The binder covered a surface of RsmD, a 16S rRNA (guanine(966)-N(2))-methyltransferase from Flavobacteriales, where a short aromatic loop between helical segments lay beside a strand and further loops bearing charged side chains. The starting design, a minibinder of 74 residues, met this surface with its third helix.

Target sequence: MRIISGSLKGKRITAPTNLPVRPTTDFAKEALFNILNNQWYFDEITVLDLFSGIGSISLEFASRGAKKVTSVDSFTGCIKFLDETAKKLELDNIINTQKADAIKYVAKKAIKGYDIVFADPPYDLSAEDYEKLLNGILENEWLEEGGNFVLEHPDSIKFENHPRFVQHKKYGNVHFSFFE

Starting binder sequence: MSIVERLFARVARLVEELADSGNDLALQARLIAQAKEVLVELEARAAEDAAHRRKIRRYARIVRFHERKRERKQ

Predicted complex (target, then binder):
């Protein structure tokens, strides 16, 4: 994976080949962060990264100066890799890793909200599990006042009729739906 | 089109103009002031509805982003 901007701009990070990693789309990541960069000062925000994987999104937020990033993934190898990578890059004061099932994690009431919540679940997630994820984030106070939830999803599911829906962006086969 | 819908449309256009304003600090100050006036009116007319409150907060955050961006350039 490649860091696009911030303190680590241009740095390439190679994950072990034995980790379950969806191919990174630099195009989609760049497009997402161009949208966010026009609405947020990253050094003032807290981020929750659900289904963080090897941390492509978490590391980008940290490189751009996010105050805090909480990275949640259920796969131990991914969490260990991200934790070690954050320490090596001196980002461990920003990135906090949590080994957890993301849907169960947000089913609990939040202690505090985040300015941005991002989720990139497996593309084979059921419609029922998308609903649980959305309800957890939006109803259990995981979003700080004025915050946004950004969901990456395939073309097979649509959210424009959801009462908390804000906008939808498509970049190739990658979709981002925004909620508030 | 209702008054509230017109006000939301106006703040949306002002935010778009702010995004396209480049380094024109005087234009940015005018657009920010106009957007703040619209948001005050929206608060007075539409804050009882939860969906409207969330939309007002989103635009208020974006306007504040542009305000801080302009301040850092000074």
């Amino acid at each position: 994976m490649r860091i696009i901007s911030g303190s680590l701009k241009g740095k390439r990070i190679t994950a072990p080949t034995n980790l379950p990693v969806r191919p990174t789309t630099d195009f989609a990541k760049e497009a997402l962060f161009n949208i966010l960069n026009n609405q947020w000062y990253f050094d003032e925000i807290t981020v929750l990264d659900l289904f963080s994987g090897i941390g492509s999104i978490s590391l980008e937020f940290a490189s751009r100066g996010a105050k805090k990033v909480t990275s949640v993934d259920s796969f131990t190898g991914c969490i260990k890799f991200l934790d070690e990578t954050a320490k090596k890059l001196e980002l461990d004061n920003i990135i906090n890793t949590q080994k957890a099932d993301a849907i169960k994690y947000v089913a609990k009431k939040a202690i505090k909200g985040y300015d941005i919540v991002f989720a990139d679940p497996p593309y084979d997630l059921s419609a029922e599990d998308y609903e649980k994820l959305l309800n957890g984030i939006l109803e259990n106070e995981w979003l700080e006042e004025g915050g946004n939830f950004v969901l990456e999803h395939p073309d097979s599911i649509k959210f424009e009729n959801h009462p908390r829906f804000v906008q939808h962006k498509k970049y190739g086969n990658v979709h981002f739906s925004f909620f508030e | 089109m209702s008054i509230v819908e017109r006000l939301f449309a106006r703040v949306a256009r002002l935010v778009e103009e702010l995004a396209d304003s480049g380094n024109d600090l005087a234009l940015q100050a005018r657009l920010i002031a106009q957007a703040k006036e619209v948001l005050v009116e929206l608060e007075a007319r539409a804050a009882e509805d939860a969906a409207h409150r969330r939309k007002i907060r989103r635009y208020a955050r974006i306007v504040r982003f542009h305000e801080r961006k302009r301040e850092r350039k000074q």

All structures and effects described here were computed, and none was confirmed by experiment. Each step applied one or more substitutions to the baseline, meaning the best design up to that point, and was compared with it.

The first step, K69L, replaced a binder lysine whose backbone formed a hydrogen bond with target Tyr41. The predicted effect was neutral, and the baseline was kept. Leu69 made the same bond, as expected of a main-chain interaction. Elsewhere, binder Arg64 and Arg68 gained salt bridges to target Glu44 and Asp43 respectively, while binder Arg58 lost contact with target Val166.

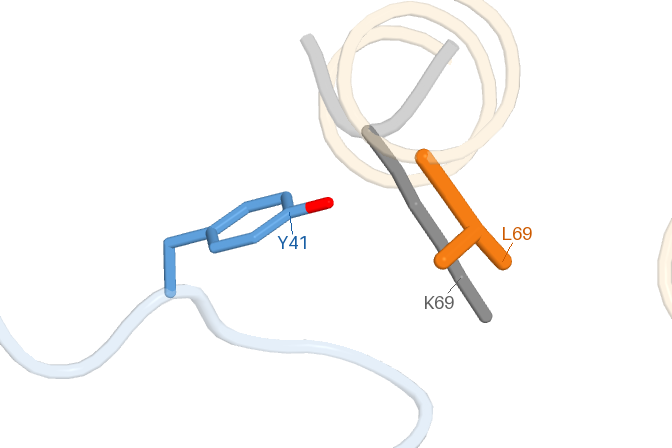
K69L beside target Tyr41, with the old side chain in gray, the new one in orange and the target in blue. Here and below, any dashes link polar atoms that lie close in one sampled model; the text counts only contacts that most of the models share.

In R68Y, tyrosine replaced a binder arginine that lay against target Tyr41 and formed a salt bridge with Glu44. This had a negative predicted effect and was set aside. The variant could not be placed reliably on the target, possibly because a rigid aromatic ring was hard to accommodate where a flexible chain had been.

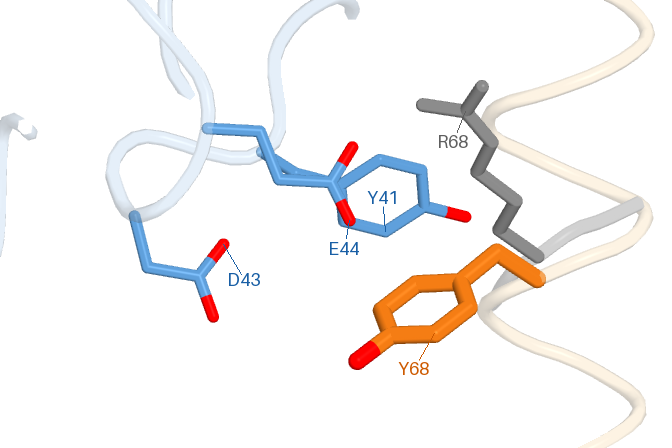
R68Y with target Tyr41, Asp43 and Glu44.

R68V exchanged the same arginine, the partner of target Tyr41 and Glu44, for a small branched residue. The predicted effect was neutral, so Arg68 stayed. Valine still touched Tyr41 but formed no salt bridge. That bridge therefore seemed dispensable, and the result with tyrosine more likely reflected size or shape than lost charge.

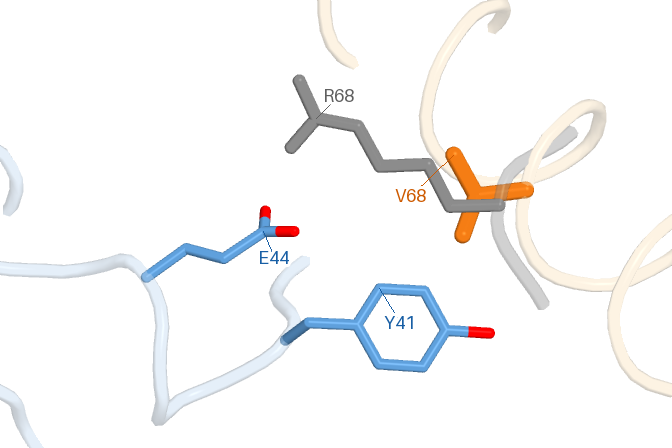
R68V with target Tyr41 and Glu44.

R54E+R61M changed two binder arginines. Arg54 rested against target Glu180 and Arg164, close to the latter's like charge. Arg61 lay on target Trp40 and formed hydrogen bonds to Asn148 and the backbone of Gln39 and Gly146. Together the substitutions had a negative predicted effect, and neither was retained. No dependable binding arrangement emerged. Methionine cannot donate arginine's hydrogen bonds, which offered one explanation, although the two changes could not be separated.

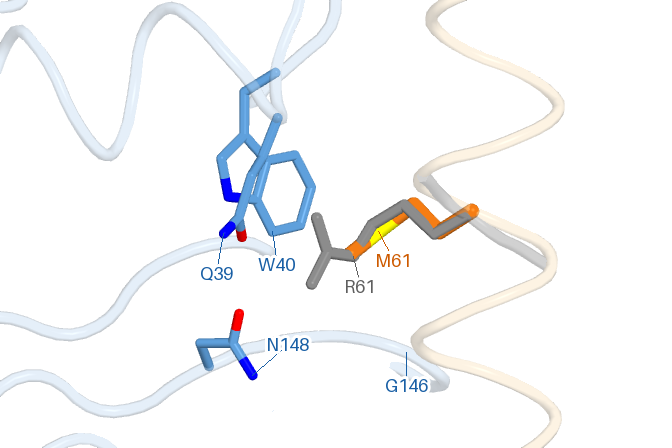
R61M, laid onto the earlier design's pose, with target Gln39, Trp40, Gly146 and Asn148.

R68P returned to the binder arginine that contacted target Tyr41 and Glu44. Here the predicted effect was negative, and the baseline stood. The binder's position became uncertain. Proline lacks the amide hydrogen needed for helical hydrogen bonding, so it probably distorted the helix at a site that had tolerated valine.

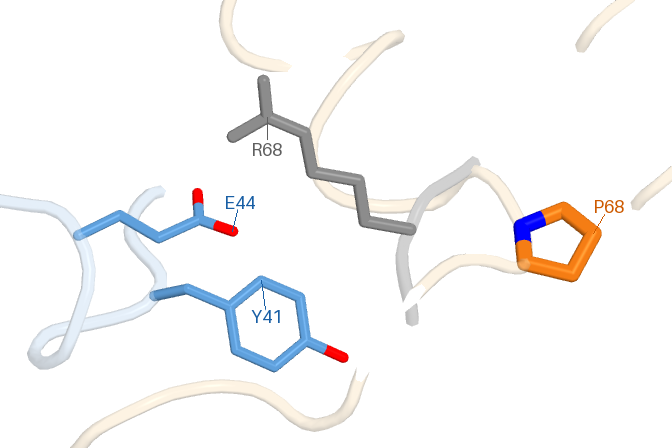
R68P, laid onto the earlier design's pose, with target Tyr41 and Glu44.

With I62L, the binder isoleucine resting on target Gln39 became its isomer, leucine. The predicted effect was positive, and this variant became the baseline. Leu62 touched the same glutamine, so the contacts did not explain the gain. Moving the side-chain branch one carbon away from the backbone may have eased the local fit.

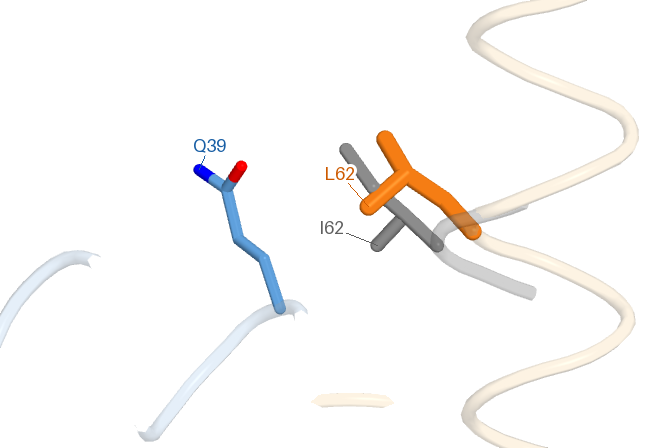
I62L next to target Gln39.

The next step was R57P+F65R. Binder Arg57 had packed against target Glu145 and paired with its charge, while binder Phe65 had lain across target Asn38, Gln39, Trp40 and Tyr41. A strongly negative predicted effect followed, and the pair was discarded. The complex could not be modelled with confidence. Either a proline within the binding helix or a charge in place of a broad aromatic contact could have been responsible.

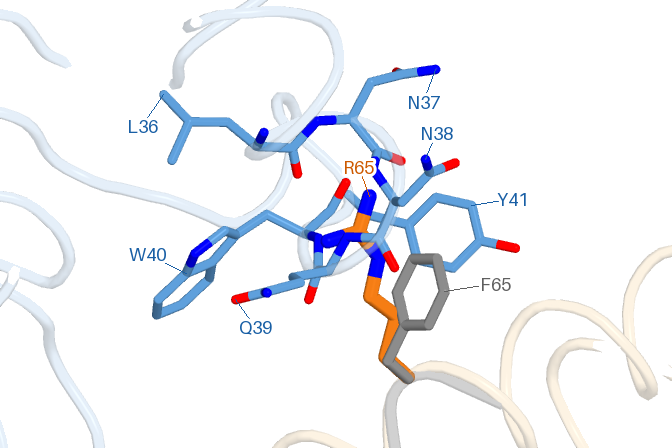
F65R, laid onto the earlier design's pose, with target residues Leu36 through Tyr41.

R58D reversed the charge of a binder residue that had touched target Val166 and formed a salt bridge with Glu180. Its predicted effect was strongly negative, and Arg58 was kept. No reliable placement was found, plausibly because an attraction to Glu180 had become a repulsion between carboxylates.

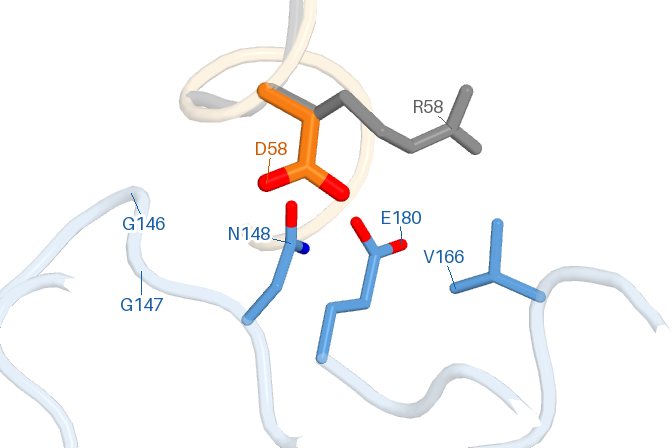
R58D, laid onto the earlier design's pose, with target Gly146, Gly147, Asn148, Val166 and Glu180.

R54K placed lysine where binder Arg54 had met target Arg164 and Glu180. The predicted effect was strongly negative, leaving the baseline unchanged. Although the charge was preserved, the binder had no well-defined position. This suggested a need for the flat guanidinium group, which can stack against another arginine despite their like charges.

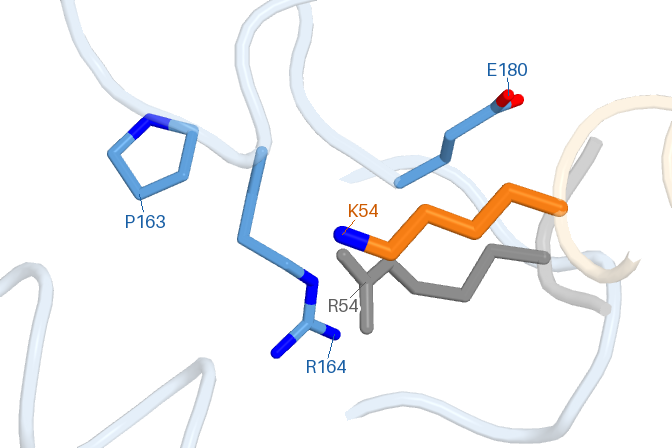
R54K with target Pro163, Arg164 and Glu180.

R54Y put an aromatic ring at the same site, in place of the arginine against target Arg164 and Glu180. This too was strongly negative in its predicted effect and was dropped. Placement was again uncertain. Since neither a charge nor a flat group sufficed alone, arginine may have suited the site by combining them.

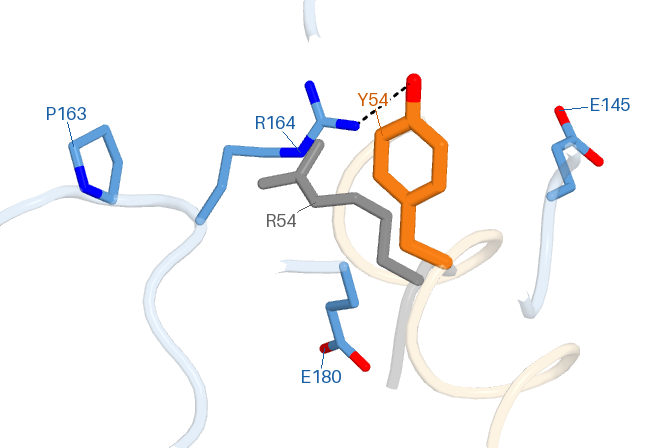
R54Y with target Glu145, Pro163, Arg164 and Glu180.

L62G removed the binder side chain that lay against target Gln39. The predicted effect was neutral, and Leu62 remained. Glycine made no consistent contact. Binder Arg53 and Arg64 gained salt bridges to target Glu145 and Glu44 respectively, whereas binder Arg54 left target Glu180 and binder Arg61 lost its bond to target Asn148. These shifts may have balanced out. Because glycine did about as well as leucine, neither bulk nor helix propensity readily explained leucine's advantage over isoleucine.

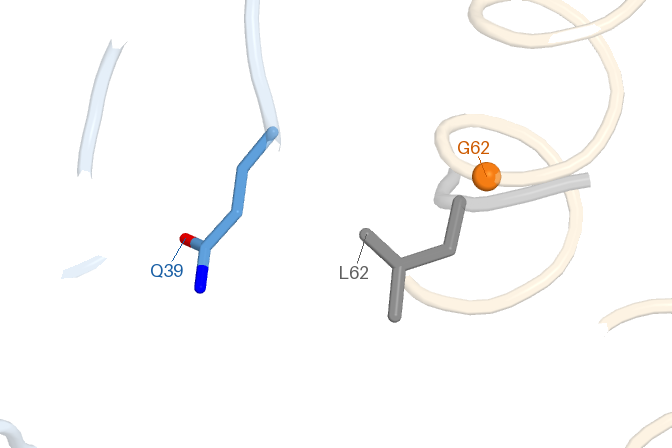
L62G next to target Gln39.

R61S+R72V shortened two binder arginines. Arg61 had engaged target Gln39, Trp40, Gly146 and Asn148, and Arg72 had rested on target Tyr41, with salt bridges to Asp43 and Glu44 in the starting design. The combined predicted effect was strongly negative, and neither change was carried forward. No trustworthy complex resulted. Serine was probably too short to reach the target backbone, but the contribution of position 61 was again not isolated.

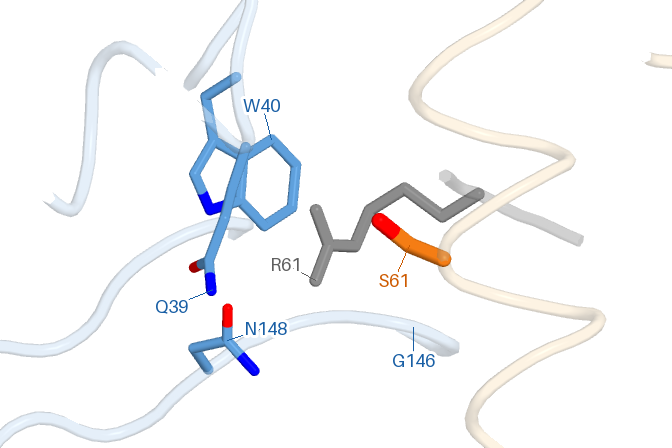
R61S with target Gln39, Trp40, Gly146 and Asn148.

F65N substituted a small amide for the binder ring spanning target Asn38 to Tyr41. The predicted effect was negative, so phenylalanine stayed. The variant lacked a reliable orientation on the target. As a single substitution, it gave more direct evidence that this stretch favored a broad nonpolar side chain.

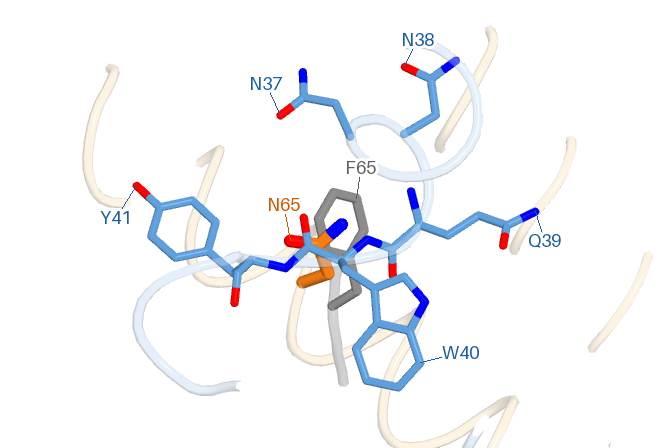
F65N with target residues Asn37 through Tyr41.

In R57K, lysine replaced the binder arginine that had packed against target Glu145 and formed a salt bridge with it. A positive predicted effect made this the new baseline, with Leu62 retained. Lys57 kept the packing, the salt bridge passed to binder Arg53, and binder Arg54 lost contact with target Glu180. The gain may have come from this rearrangement around Glu145.

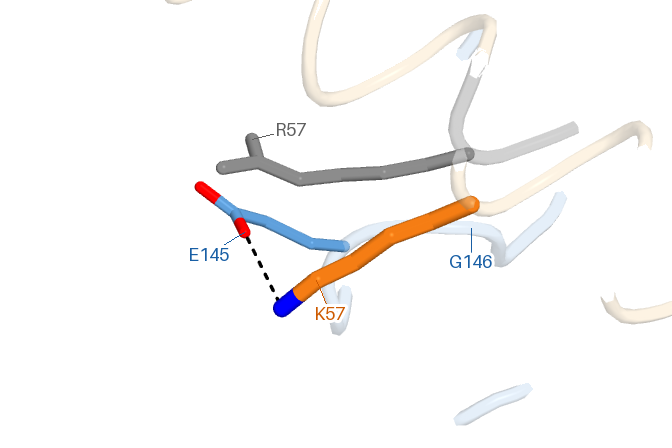
R57K with target Glu145 and Gly146.

R72E reversed a charge near the binder's C-terminus, where Arg72 by then contacted only target Tyr41. The predicted effect was positive, and the substitution joined the baseline. Glu72 still lay against Tyr41 and added a hydrogen bond to it. That bond was a plausible source of the gain, despite the acidic target residues nearby.

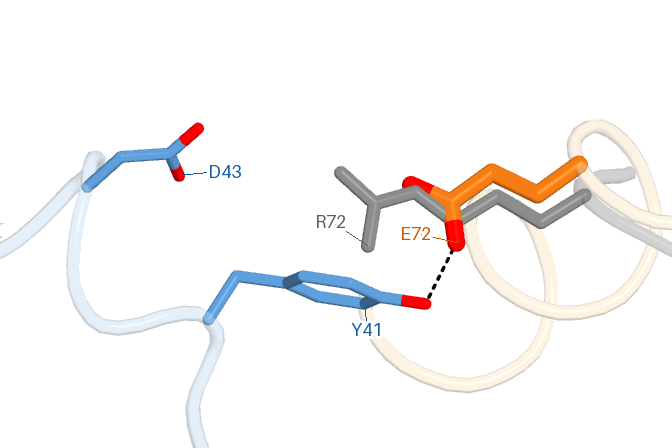
R72E with target Tyr41 and Asp43.

I3E+L62I altered binder Ile3, in the first helix and without persistent target contact, along with binder Leu62, which rested on target Gln39. The pair had a negative predicted effect and was not adopted. Glu3 made no lasting contact either, Ile62 only grazed Gln39, and binder Arg54 regained contact with target Glu180. The result agreed with the earlier preference for leucine, although Glu3 might also have disturbed the binder's fold.

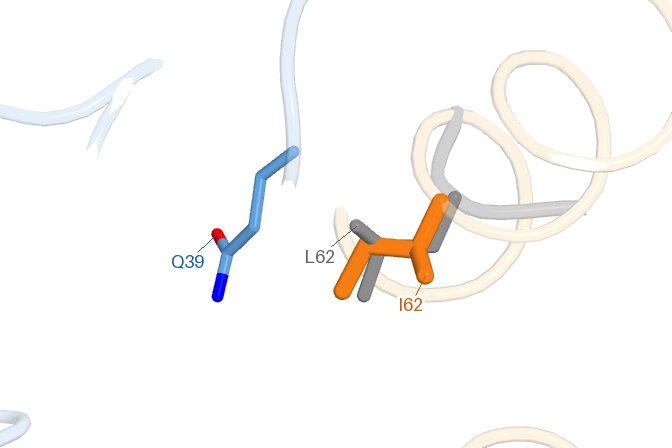
L62I next to target Gln39.

K57R restored arginine where binder Lys57 lay against target Glu145. This time the predicted effect was neutral, and lysine was kept. Arg57 touched Glu145 without recovering its original salt bridge. The earlier advantage of lysine thus appeared to depend on the surrounding sequence.

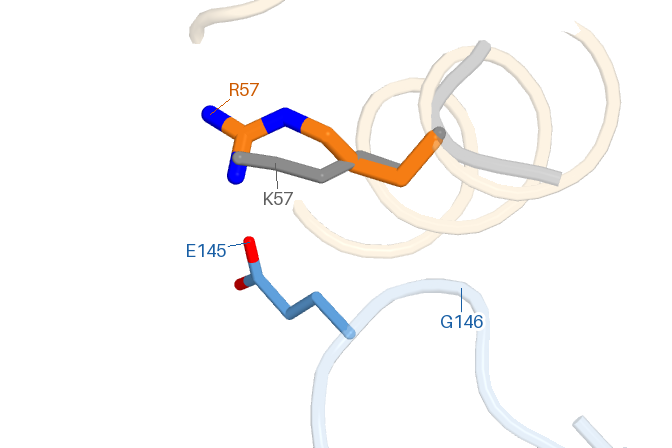
K57R with target Glu145 and Gly146.

R53N+R58K changed two binder arginines involved in salt bridges, Arg53 with target Glu145 and Arg58 with target Glu180. The predicted effect was positive, and both substitutions were carried forward. Asn53 formed a hydrogen bond to Glu145, Lys58 preserved the packing and salt bridge with Glu180, and binder Arg54 came to rest on Glu145 as well. Thinning a crowded arginine cluster while keeping both acidic partners may have helped, but neither substitution could be credited alone.

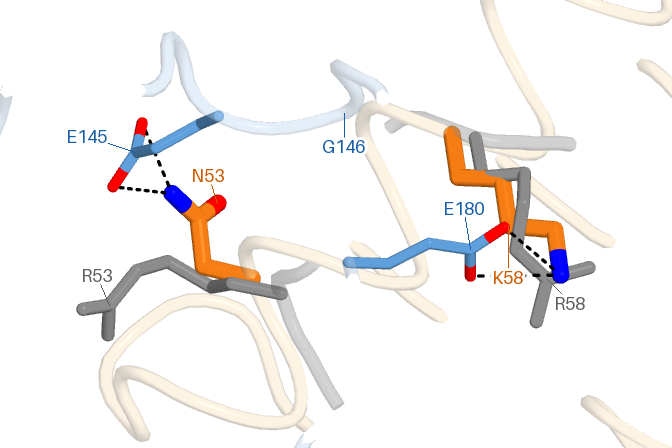
R53N+R58K with target Glu145, Gly146 and Glu180.

The best design overall was therefore R53N+R57K+R58K+I62L+R72E. Relative to the start, its predicted effect was strongly positive, and its interface was modelled with confidence.

Final binder sequence: MSIVERLFARVARLVEELADSGNDLALQARLIAQAKEVLVELEARAAEDAAHNRKIKKYARLVRFHERKREEKQ

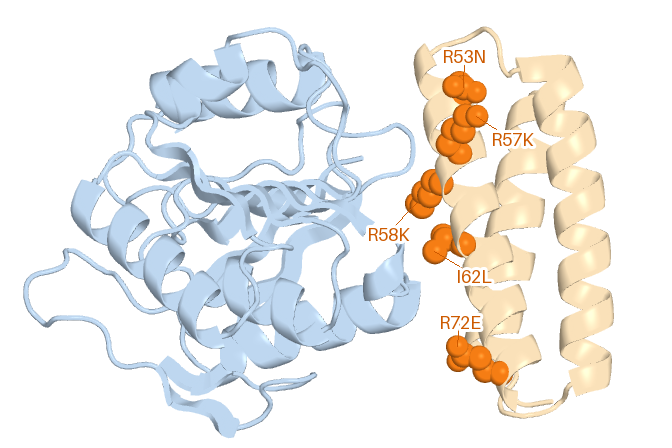
The whole final complex, with the target in pale blue, the binder in pale orange and the side chains that differ from the start as orange spheres.

Taken together, the predictions favored a continuous helix presenting arginine at position 54 against target Arg164, a positive residue at 58 opposite target Glu180, and phenylalanine at 65 across target Asn38 to Tyr41. Binder Arg61, lying on target Trp40 and bonding to the target backbone, also appeared important, although it was only ever changed alongside another residue. Around this core, the predictions favored leucine over isoleucine at 62, a glutamate at 72 that could hydrogen-bond to target Tyr41, and polar or basic side chains at 53 and 57 facing target Glu145. Position 68 tolerated valine, and position 69 tolerated leucine. The changes they disfavored were proline within the binding helix, aspartate at 58, lysine or tyrosine at 54, tyrosine at 68, and a polar side chain in place of the ring at 65.